Binder design against a Paenibacillus glyoxalase/bleomycin resistance protein/dioxygenase

Target sequence: MFLNNYSYSSFGVDDIAKAAIFYGNTLGLKVEEDGFGFKLSLNGTEVYVMPMGPHYQPAAYHVLNFDVSNIEQAVADLRQQGIAIEVIAGMEHDELGIMRGKAAGTGPDMAIFKDPSGNMLAVIEE

Starting minibinder: MTKKEKVKALKKEIRELADEIIAAFKKNGYSVERFEAHLGMAMQENSEKMLRKEVEFFEEVLARN

Modelled complex:
């Protein structure tokens, strides 16, 4: 039905100004504000980020994932920006905070971090 | 004031702020649909505490525009 339609994802935040700084300045993504929220223009996709006001609840899942060619470098870059790598209860991770799914035969390598609103993001090395 | 009267007054304040926000968005050439979706959600609220937080949120949106 919608295969040939343009599409994009969206997610909410609790502080739109802090989110714009995080995604724009800290992560270096292209941000276009529209008075209410902002659009992220990514490589091959777009995402709309909107303030939810008093109804904000962080998502229980990853809202945005980045495929990376070198997850160790990606984690180092995140830490250099002051971003902690999250340790997920019940999941094995190495001393860098990386879940090594490739070595375990369970999936890709992955590391998780949060935006200022508590939404989960991931870097993934296939 | 009764709880019902307080809720009605807060919703009136939210509508007045929303009119200013929509005017500002139109002046700047911004689409209003995403804000209007949030406004609809706010108007379904019946908690005085949550409506006061909606007023604060709408004041923040207006201040940015």
């Amino acid at each position: 039905m919608f295969l040939n339609n343009y599409s994009y994802s969206s997610f909410g935040v609790d502080d739109i100004a802090k989110a714009a700084i995080f995604y724009g300045n800290t992560l270096g993504l292209k941000v276009e504000e529209d008075g209410f929220g902002f659009k992220l223009s990514l490589n091959g996709t777009e995402v709309y980020v909107m303030p939810m006001g008093p109804h904000y609840q962080p998502a229980a899942y990853h809202v945005l994932n980045f495929d990376v060619s070198n997850i160790e470098q990606a984690v180092a870059d995140l830490r250099q920006q002051g971003i902690a790598i999250e340790v997920i209860a019940g999941m094995e991770h190495d001393e860098l905070g990386i879940m090594r799914g490739k070595a375990a035969g369970t999936g890709p390598d992955m590391a998780i971090f949060k935006d200022p609103s508590g939404n989960m993001l991931a870097v993934i090395e296939e | 004031m009764t709880k019902k009267e307080k809720v009605k007054a807060l919703k009136k304040e939210i509508r007045e702020l929303a009119d200013e926000i929509i005017a500002a968005f139109k002046k700047n050439g911004y689409s209003v649909e995403r804000f209007e979706a949030h406004l609809g959600m706010a108007m379904q609220e019946n908690s005085e505490k949550m409506l006061r937080k909606e007023v604060e949120f709408f004041e923040e949106v207006l201040a940015r525009n």

All structures and outcomes here are predictions from a structural model, plausible but never checked by measurement.

The first step, Phe57Leu + Arg64Thr, came out far behind the starting design in the prediction. In the binder's third helix, Phe57 had rested against target Phe36, Pro51 and Gly53, while Arg64 had touched target Ile16 and hydrogen-bonded to the Phe36 backbone. The variant could not be placed reliably, perhaps because the shorter side chains fell short of these partners.

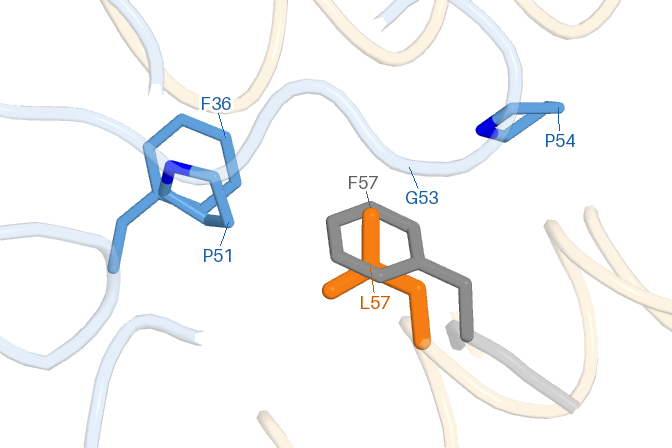
Phe57Leu near target Phe36, Pro51, Gly53 and Pro54, with the old side chain gray, the new one orange and target residues blue. Here and below, any dashes link polar atoms that lie close in one sampled model; the text follows the consensus of the predictions, so the two can differ.

Glu54Leu + Phe57Val was strongly disfavored by the calculation. Binder Glu54, also in the third helix, had lain against target Pro54 and hydrogen-bonded to His55. Leucine cannot form that bond, and valine offers much less surface than a phenyl ring. No dependable binding mode emerged.

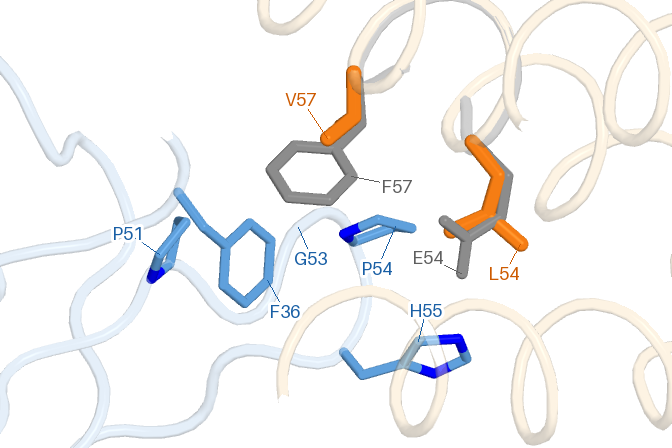
Phe57Val + Glu54Leu, laid onto the earlier design's pose, beside target Phe36, Pro51, Gly53, Pro54 and His55.

For Phe25Thr + Met41Asp, the predicted effect was negative. Phe25, in the binder's first helix, had covered target Gly35 and Phe36, whereas threonine only grazed target Asp34. In the second helix, aspartate kept no lasting contact where Met41 had met target His55. Binder His38 also left target Met52, though binder Phe57 gained Pro54. Lost nonpolar packing was a likely cause.

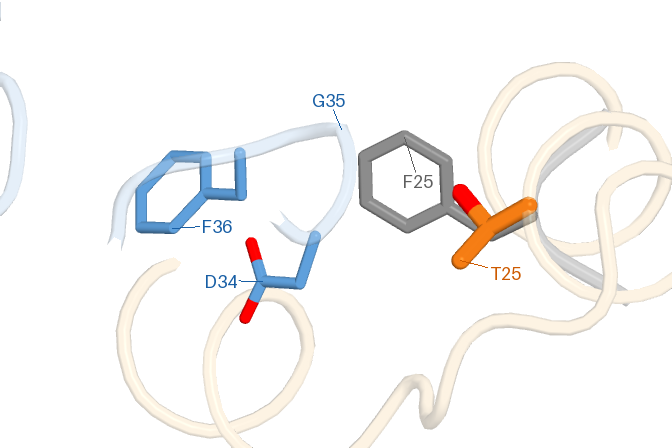
Phe25Thr with target Asp34, Gly35 and Phe36.

Glu54Gln + Arg64Glu fell far behind in the prediction, leaving the binder's placement uncertain. Glutamine removed the charge facing target His55, and glutamate put a shorter, acidic side chain where arginine had donated a hydrogen bond to the target Phe36 backbone. Either could have contributed.

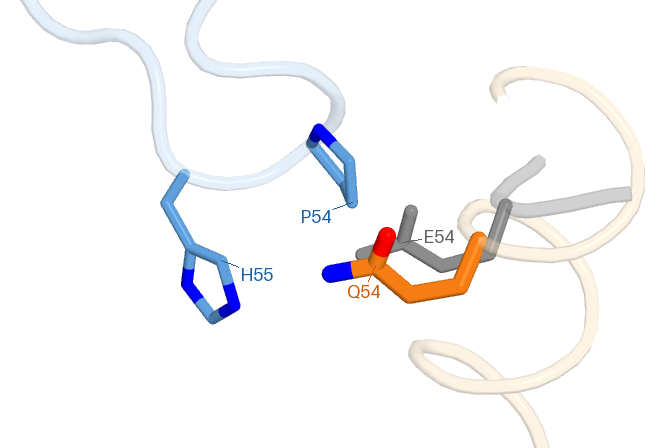
Glu54Gln beside target Pro54 and His55.

The calculation disfavored Met50Ala + Arg64Leu. Alanine in the binder's third helix gave up methionine's contact with target Pro54. Leucine merely brushed target Ile16 and Ala17 and lacked arginine's bond to the Phe36 backbone, so both ends of this helix seemed to lose some hold. The starting design remained the running best.

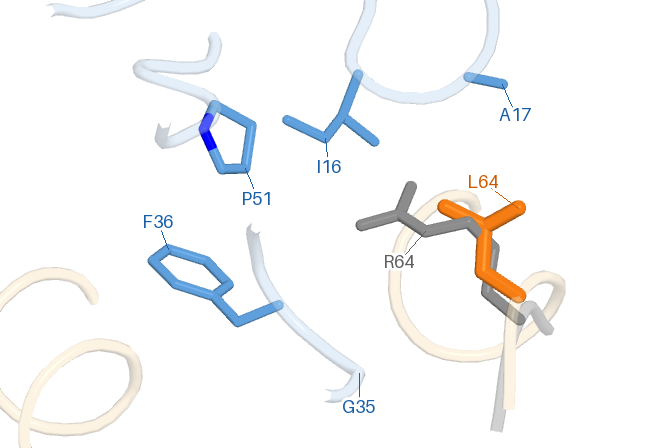
Arg64Leu near target Ile16, Ala17, Gly35, Phe36 and Pro51.

Phe25Met + His38Tyr came out ahead in the prediction and became the running best. Tyr38, in the binder's second helix, kept histidine's contacts with target Phe36 and Met52 and added a hydrogen bond to the Met52 backbone. Met25 only skimmed target Asp34, Gly35 and Phe36. Binder Arg34 lost its contact with Phe36, and binder Arg64 its backbone bond. The larger ring at 38 plausibly outweighed these losses, although it was not tested alone.

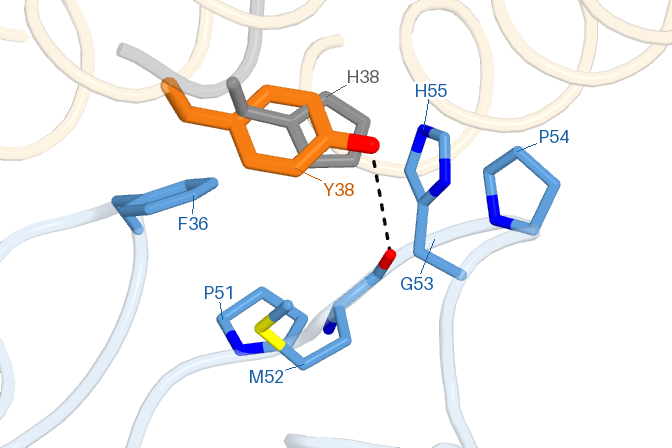
His38Tyr among target Phe36, Pro51, Met52, Gly53, Pro54 and His55.

The predicted effect of Phe35His + Arg64Glu was strongly negative, and no credible complex resulted. Phe35, in the binder's second helix, had sat against target Phe36, and Arg64 against target Ile16. A more polar ring and a carboxylate may have been poor partners for these hydrophobic side chains.

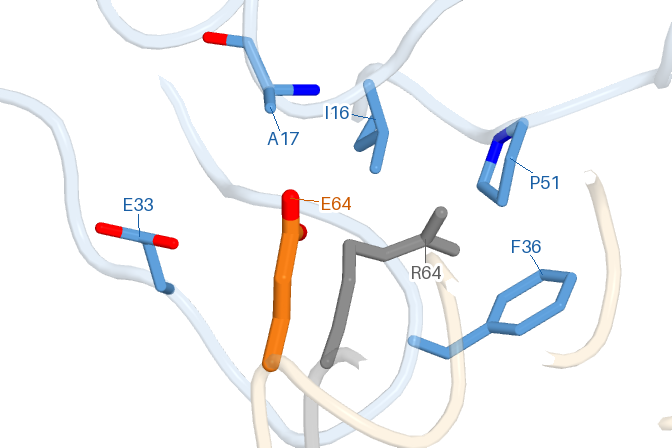
Arg64Glu near target Ile16, Ala17, Glu33, Phe36 and Pro51.

Phe35Leu + Phe57Leu finished behind the running best in the prediction. Binder Leu35 still reached target Phe36, but Leu57 retained only target Pro51, losing Phe36 and Gly53. Binder Arg34 regained Phe36, while binder Tyr30 left target Gly35. The contacts suggested that hydrophobicity alone was insufficient at 57, where a broad ring could span the surface.

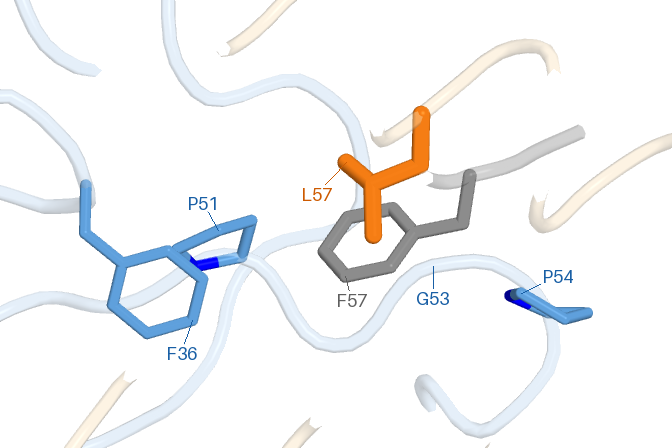
Phe57Leu with target Phe36, Pro51, Gly53 and Pro54.

Arg34Met + Asn65Leu was disfavored by the calculation. In the binder's second helix, methionine preserved the contact with target Tyr48 but not the salt bridge that Arg34 made with target Asp34 in this comparison. At the binder's C-terminus, leucine stayed against target Gly35 without asparagine's hydrogen bond to its backbone. Binder Met41 gained target Met52, apparently too little to offset the lost polar contacts.

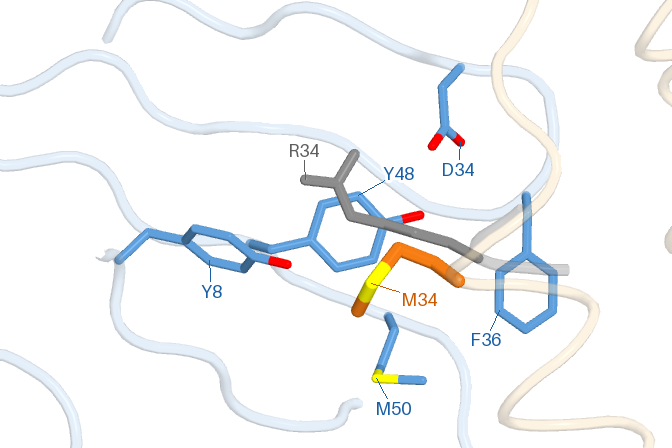
Arg34Met among target Tyr8, Asp34, Phe36, Tyr48 and Met50.

Tyr30Phe + Glu54Pro had a large negative predicted effect, with no trustworthy binding mode. Tyr30, in the loop after the binder's first helix, had lain along target Asp34 and Gly35, and the edit removed just its hydroxyl. Proline seemed the likelier problem, since it cannot hydrogen-bond to target His55 and tends to disrupt a helix.

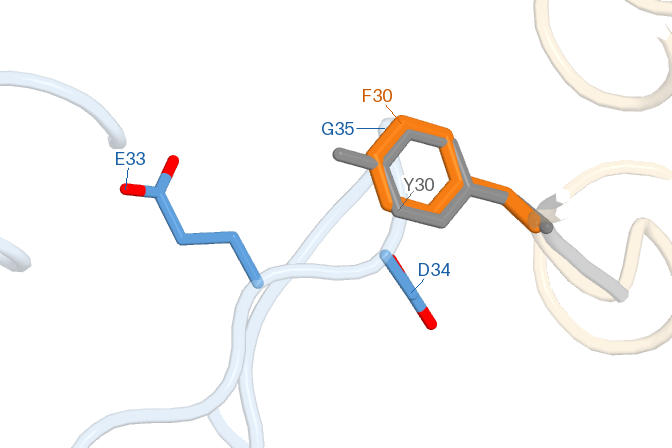
Tyr30Phe, laid onto the earlier design's pose, near target Glu33, Asp34 and Gly35.

Glu45Asp + Glu54Gln came out about level in the prediction, and the running best was kept. Binder Gln54 stayed on target Pro54 but lost the hydrogen bond to His55. Asp45, in the loop after the binder's second helix, made its own bond to His55, which Glu45 had scarcely reached. Binder Met41 and Phe57 also gained target Met52 and Pro54, respectively. One acidic partner for the histidine may have replaced another.

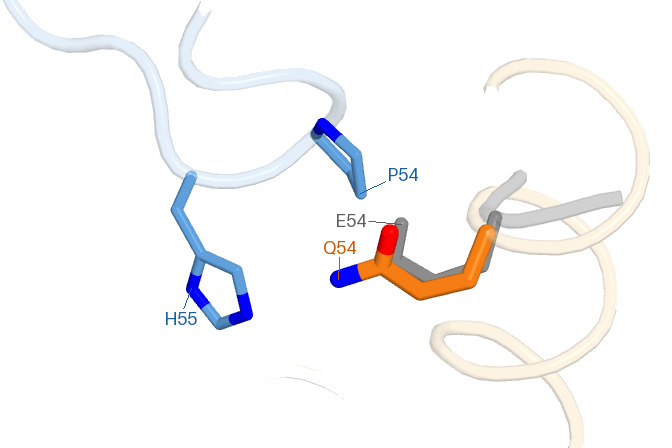
Glu54Gln next to target Pro54 and His55.

The calculation strongly disfavored Lys53Arg + Val61Arg, both in the binder's third helix. Arg53 rested on target Pro54 as lysine had. Arg61 kept valine's contact with target Phe36 and added a hydrogen bond to the Gly35 backbone, and binder Arg34 regained Phe36. However, binder Phe57 lost Phe36, Arg64 lost Ile16, and Asn65 lost its own bond to Gly35. The long side chain at 61 may have displaced its neighbors.

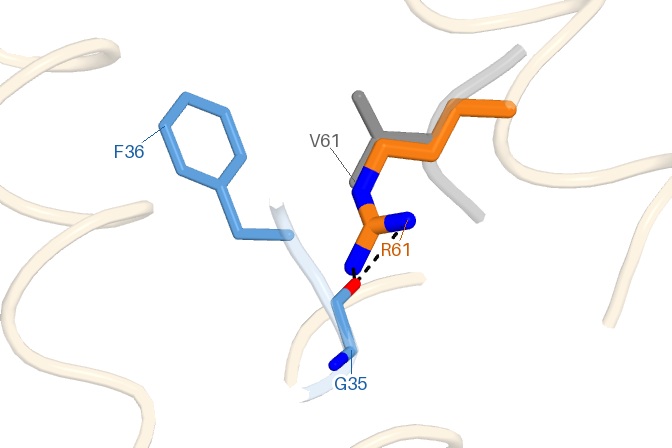
Val61Arg against target Gly35 and Phe36.

With Phe35Val + Phe57His, the predicted effect was strongly negative and the model settled on no reliable arrangement. Both binder phenylalanines had touched target Phe36. Making one smaller and the other more polar probably weakened the hydrophobic cluster around that ring.

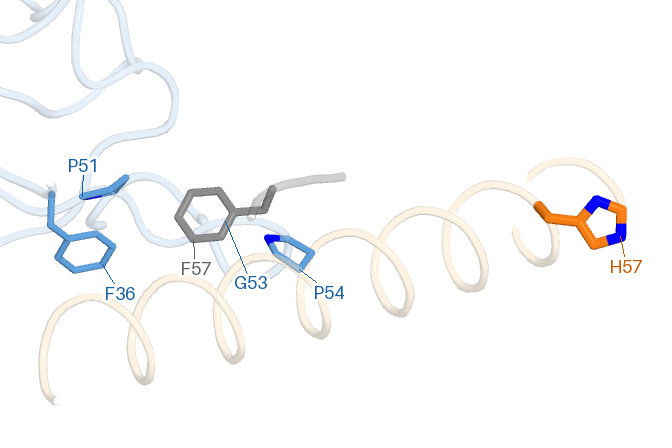
Phe57His, laid onto the earlier design's pose, with target Phe36, Pro51, Gly53 and Pro54.

Tyr30Phe + Arg64Gln was essentially neutral in the calculation and was not carried forward. Binder Phe30 lay along target Asp34 and Gly35 just as tyrosine had, suggesting that the hydroxyl was dispensable. Gln64 only lightly touched target Ile16 and Phe36, so neither arginine's charge nor its fuller contact with Ile16 appeared essential in this design.

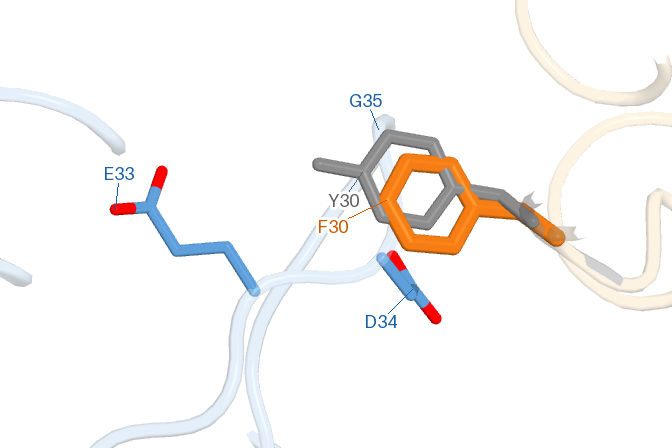
Tyr30Phe beside target Glu33, Asp34 and Gly35.

The calculation favored Tyr30Asn + Tyr38Phe, which became the running best. Binder Asn30 gave up target Gly35 but stayed against Asp34 and hydrogen-bonded to its backbone, a natural role for a short amide. Phe38 kept target Phe36 and Met52 while losing the bond to the Met52 backbone, implying that the ring mattered more than the hydroxyl. Binder Met25 also settled onto Asp34, and Phe57 onto target Pro54. The two edits' shares could not be separated.

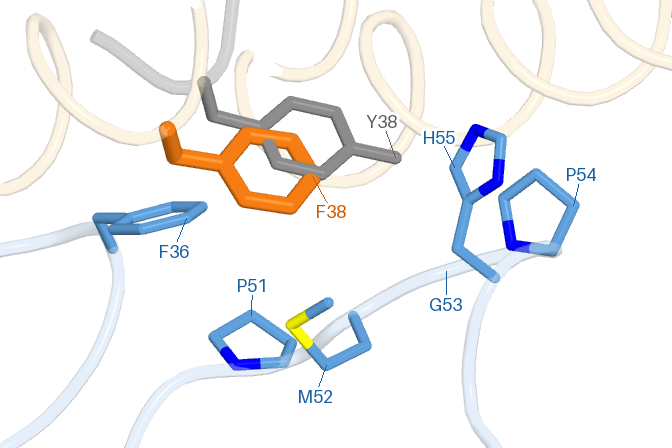
Tyr38Phe among target Phe36, Pro51, Met52, Gly53, Pro54 and His55.

Phe38Leu + Phe57Asn landed far behind in the prediction, without a convincing placement on the target. Together, the two binder rings had covered target Phe36 and the stretch from Pro51 to Pro54. A smaller aliphatic group and a short polar one presumably could not fill that space.

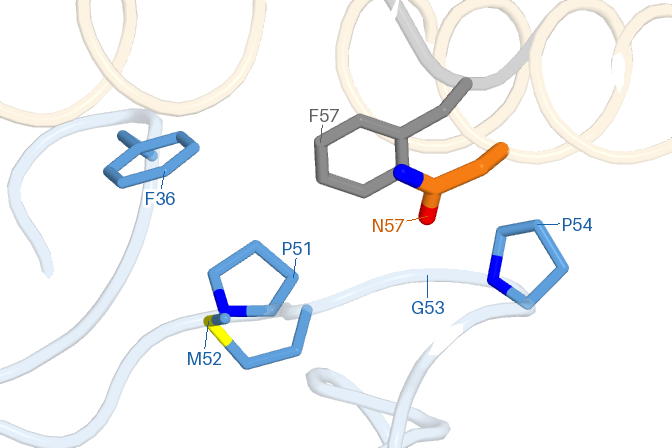
Phe57Asn near target Phe36, Pro51, Met52, Gly53 and Pro54.

For Arg34His + Met41Phe, the predicted effect was positive, and the pair joined the running best. Binder His34 lay against target Tyr8 and Tyr48, as arginine had in this design. Where binder Met41 had hardly reached target Met52, phenylalanine contacted both Met52 and His55. That added packing was the most visible explanation, though histidine's flat ring may also have suited the tyrosines.

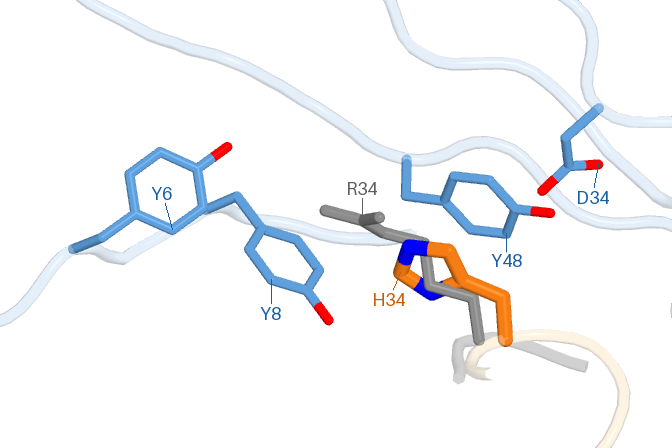
Arg34His among target Tyr6, Tyr8, Asp34 and Tyr48.

His34Leu + Asn65Leu was heavily disfavored by the calculation, which produced no well-defined complex. The edits removed the binder's ring beside target Tyr8 and Tyr48 and its amide bonded to the target Gly35 backbone. Asn65Leu had now featured in two setbacks, but each time alongside an aliphatic residue at binder position 34, so the cause stayed ambiguous.

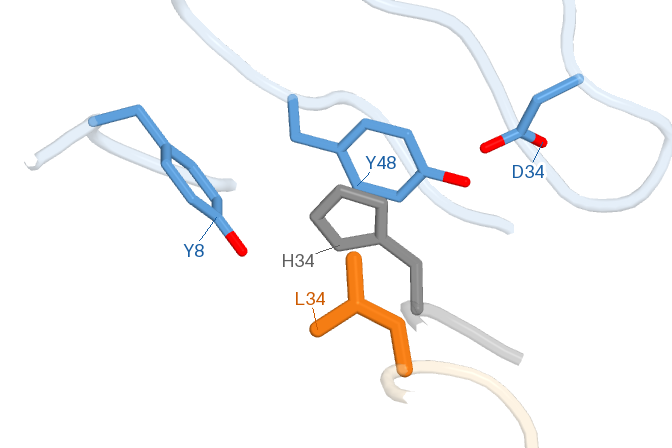
His34Leu near target Tyr8, Asp34 and Tyr48.

The best design overall carried Phe25Met, Tyr30Asn, Arg34His, His38Phe and Met41Phe. It came out far ahead of the start in the prediction, with a confidently modelled interface.

Final sequence: MTKKEKVKALKKEIRELADEIIAAMKKNGNSVEHFEAFLGFAMQENSEKMLRKEVEFFEEVLARN

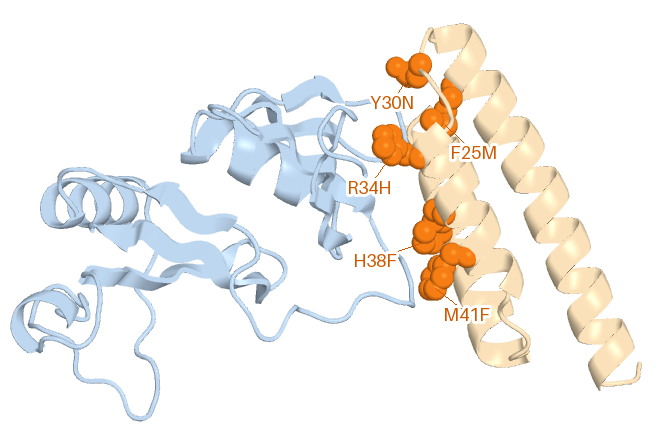
The whole final complex, with the target pale blue, the binder pale orange and side chains that differ from the start shown as orange spheres.

Taken together, the predictions favored a hydrophobic, largely aromatic cover over target Phe36 and the Pro51 to His55 stretch. Binder Phe35, Phe38, Phe57 and the compact Val61 surrounded Phe36, with Phe38 and Phe41 on Met52 and Phe57 extending to Pro54. Every variant that replaced Phe57 or Phe35 fell behind, although edits were always paired. Binder Met50 and Lys53 supplied long side chains against target Pro54.

Around that core, the predictions favored asparagines at binder positions 30 and 65 for the backbone of target Asp34 and Gly35, histidine at 34 against target Tyr8 and Tyr48, and an acidic partner for target His55, from Glu54 or possibly Asp45. Binder position 64, beside target Ile16, accepted arginine or glutamine. The calculation disfavored variants that shrank the central rings or made them polar, as well as those with arginine at binder position 61, glutamate at 64, proline at 54 or aliphatic residues at both 34 and 65.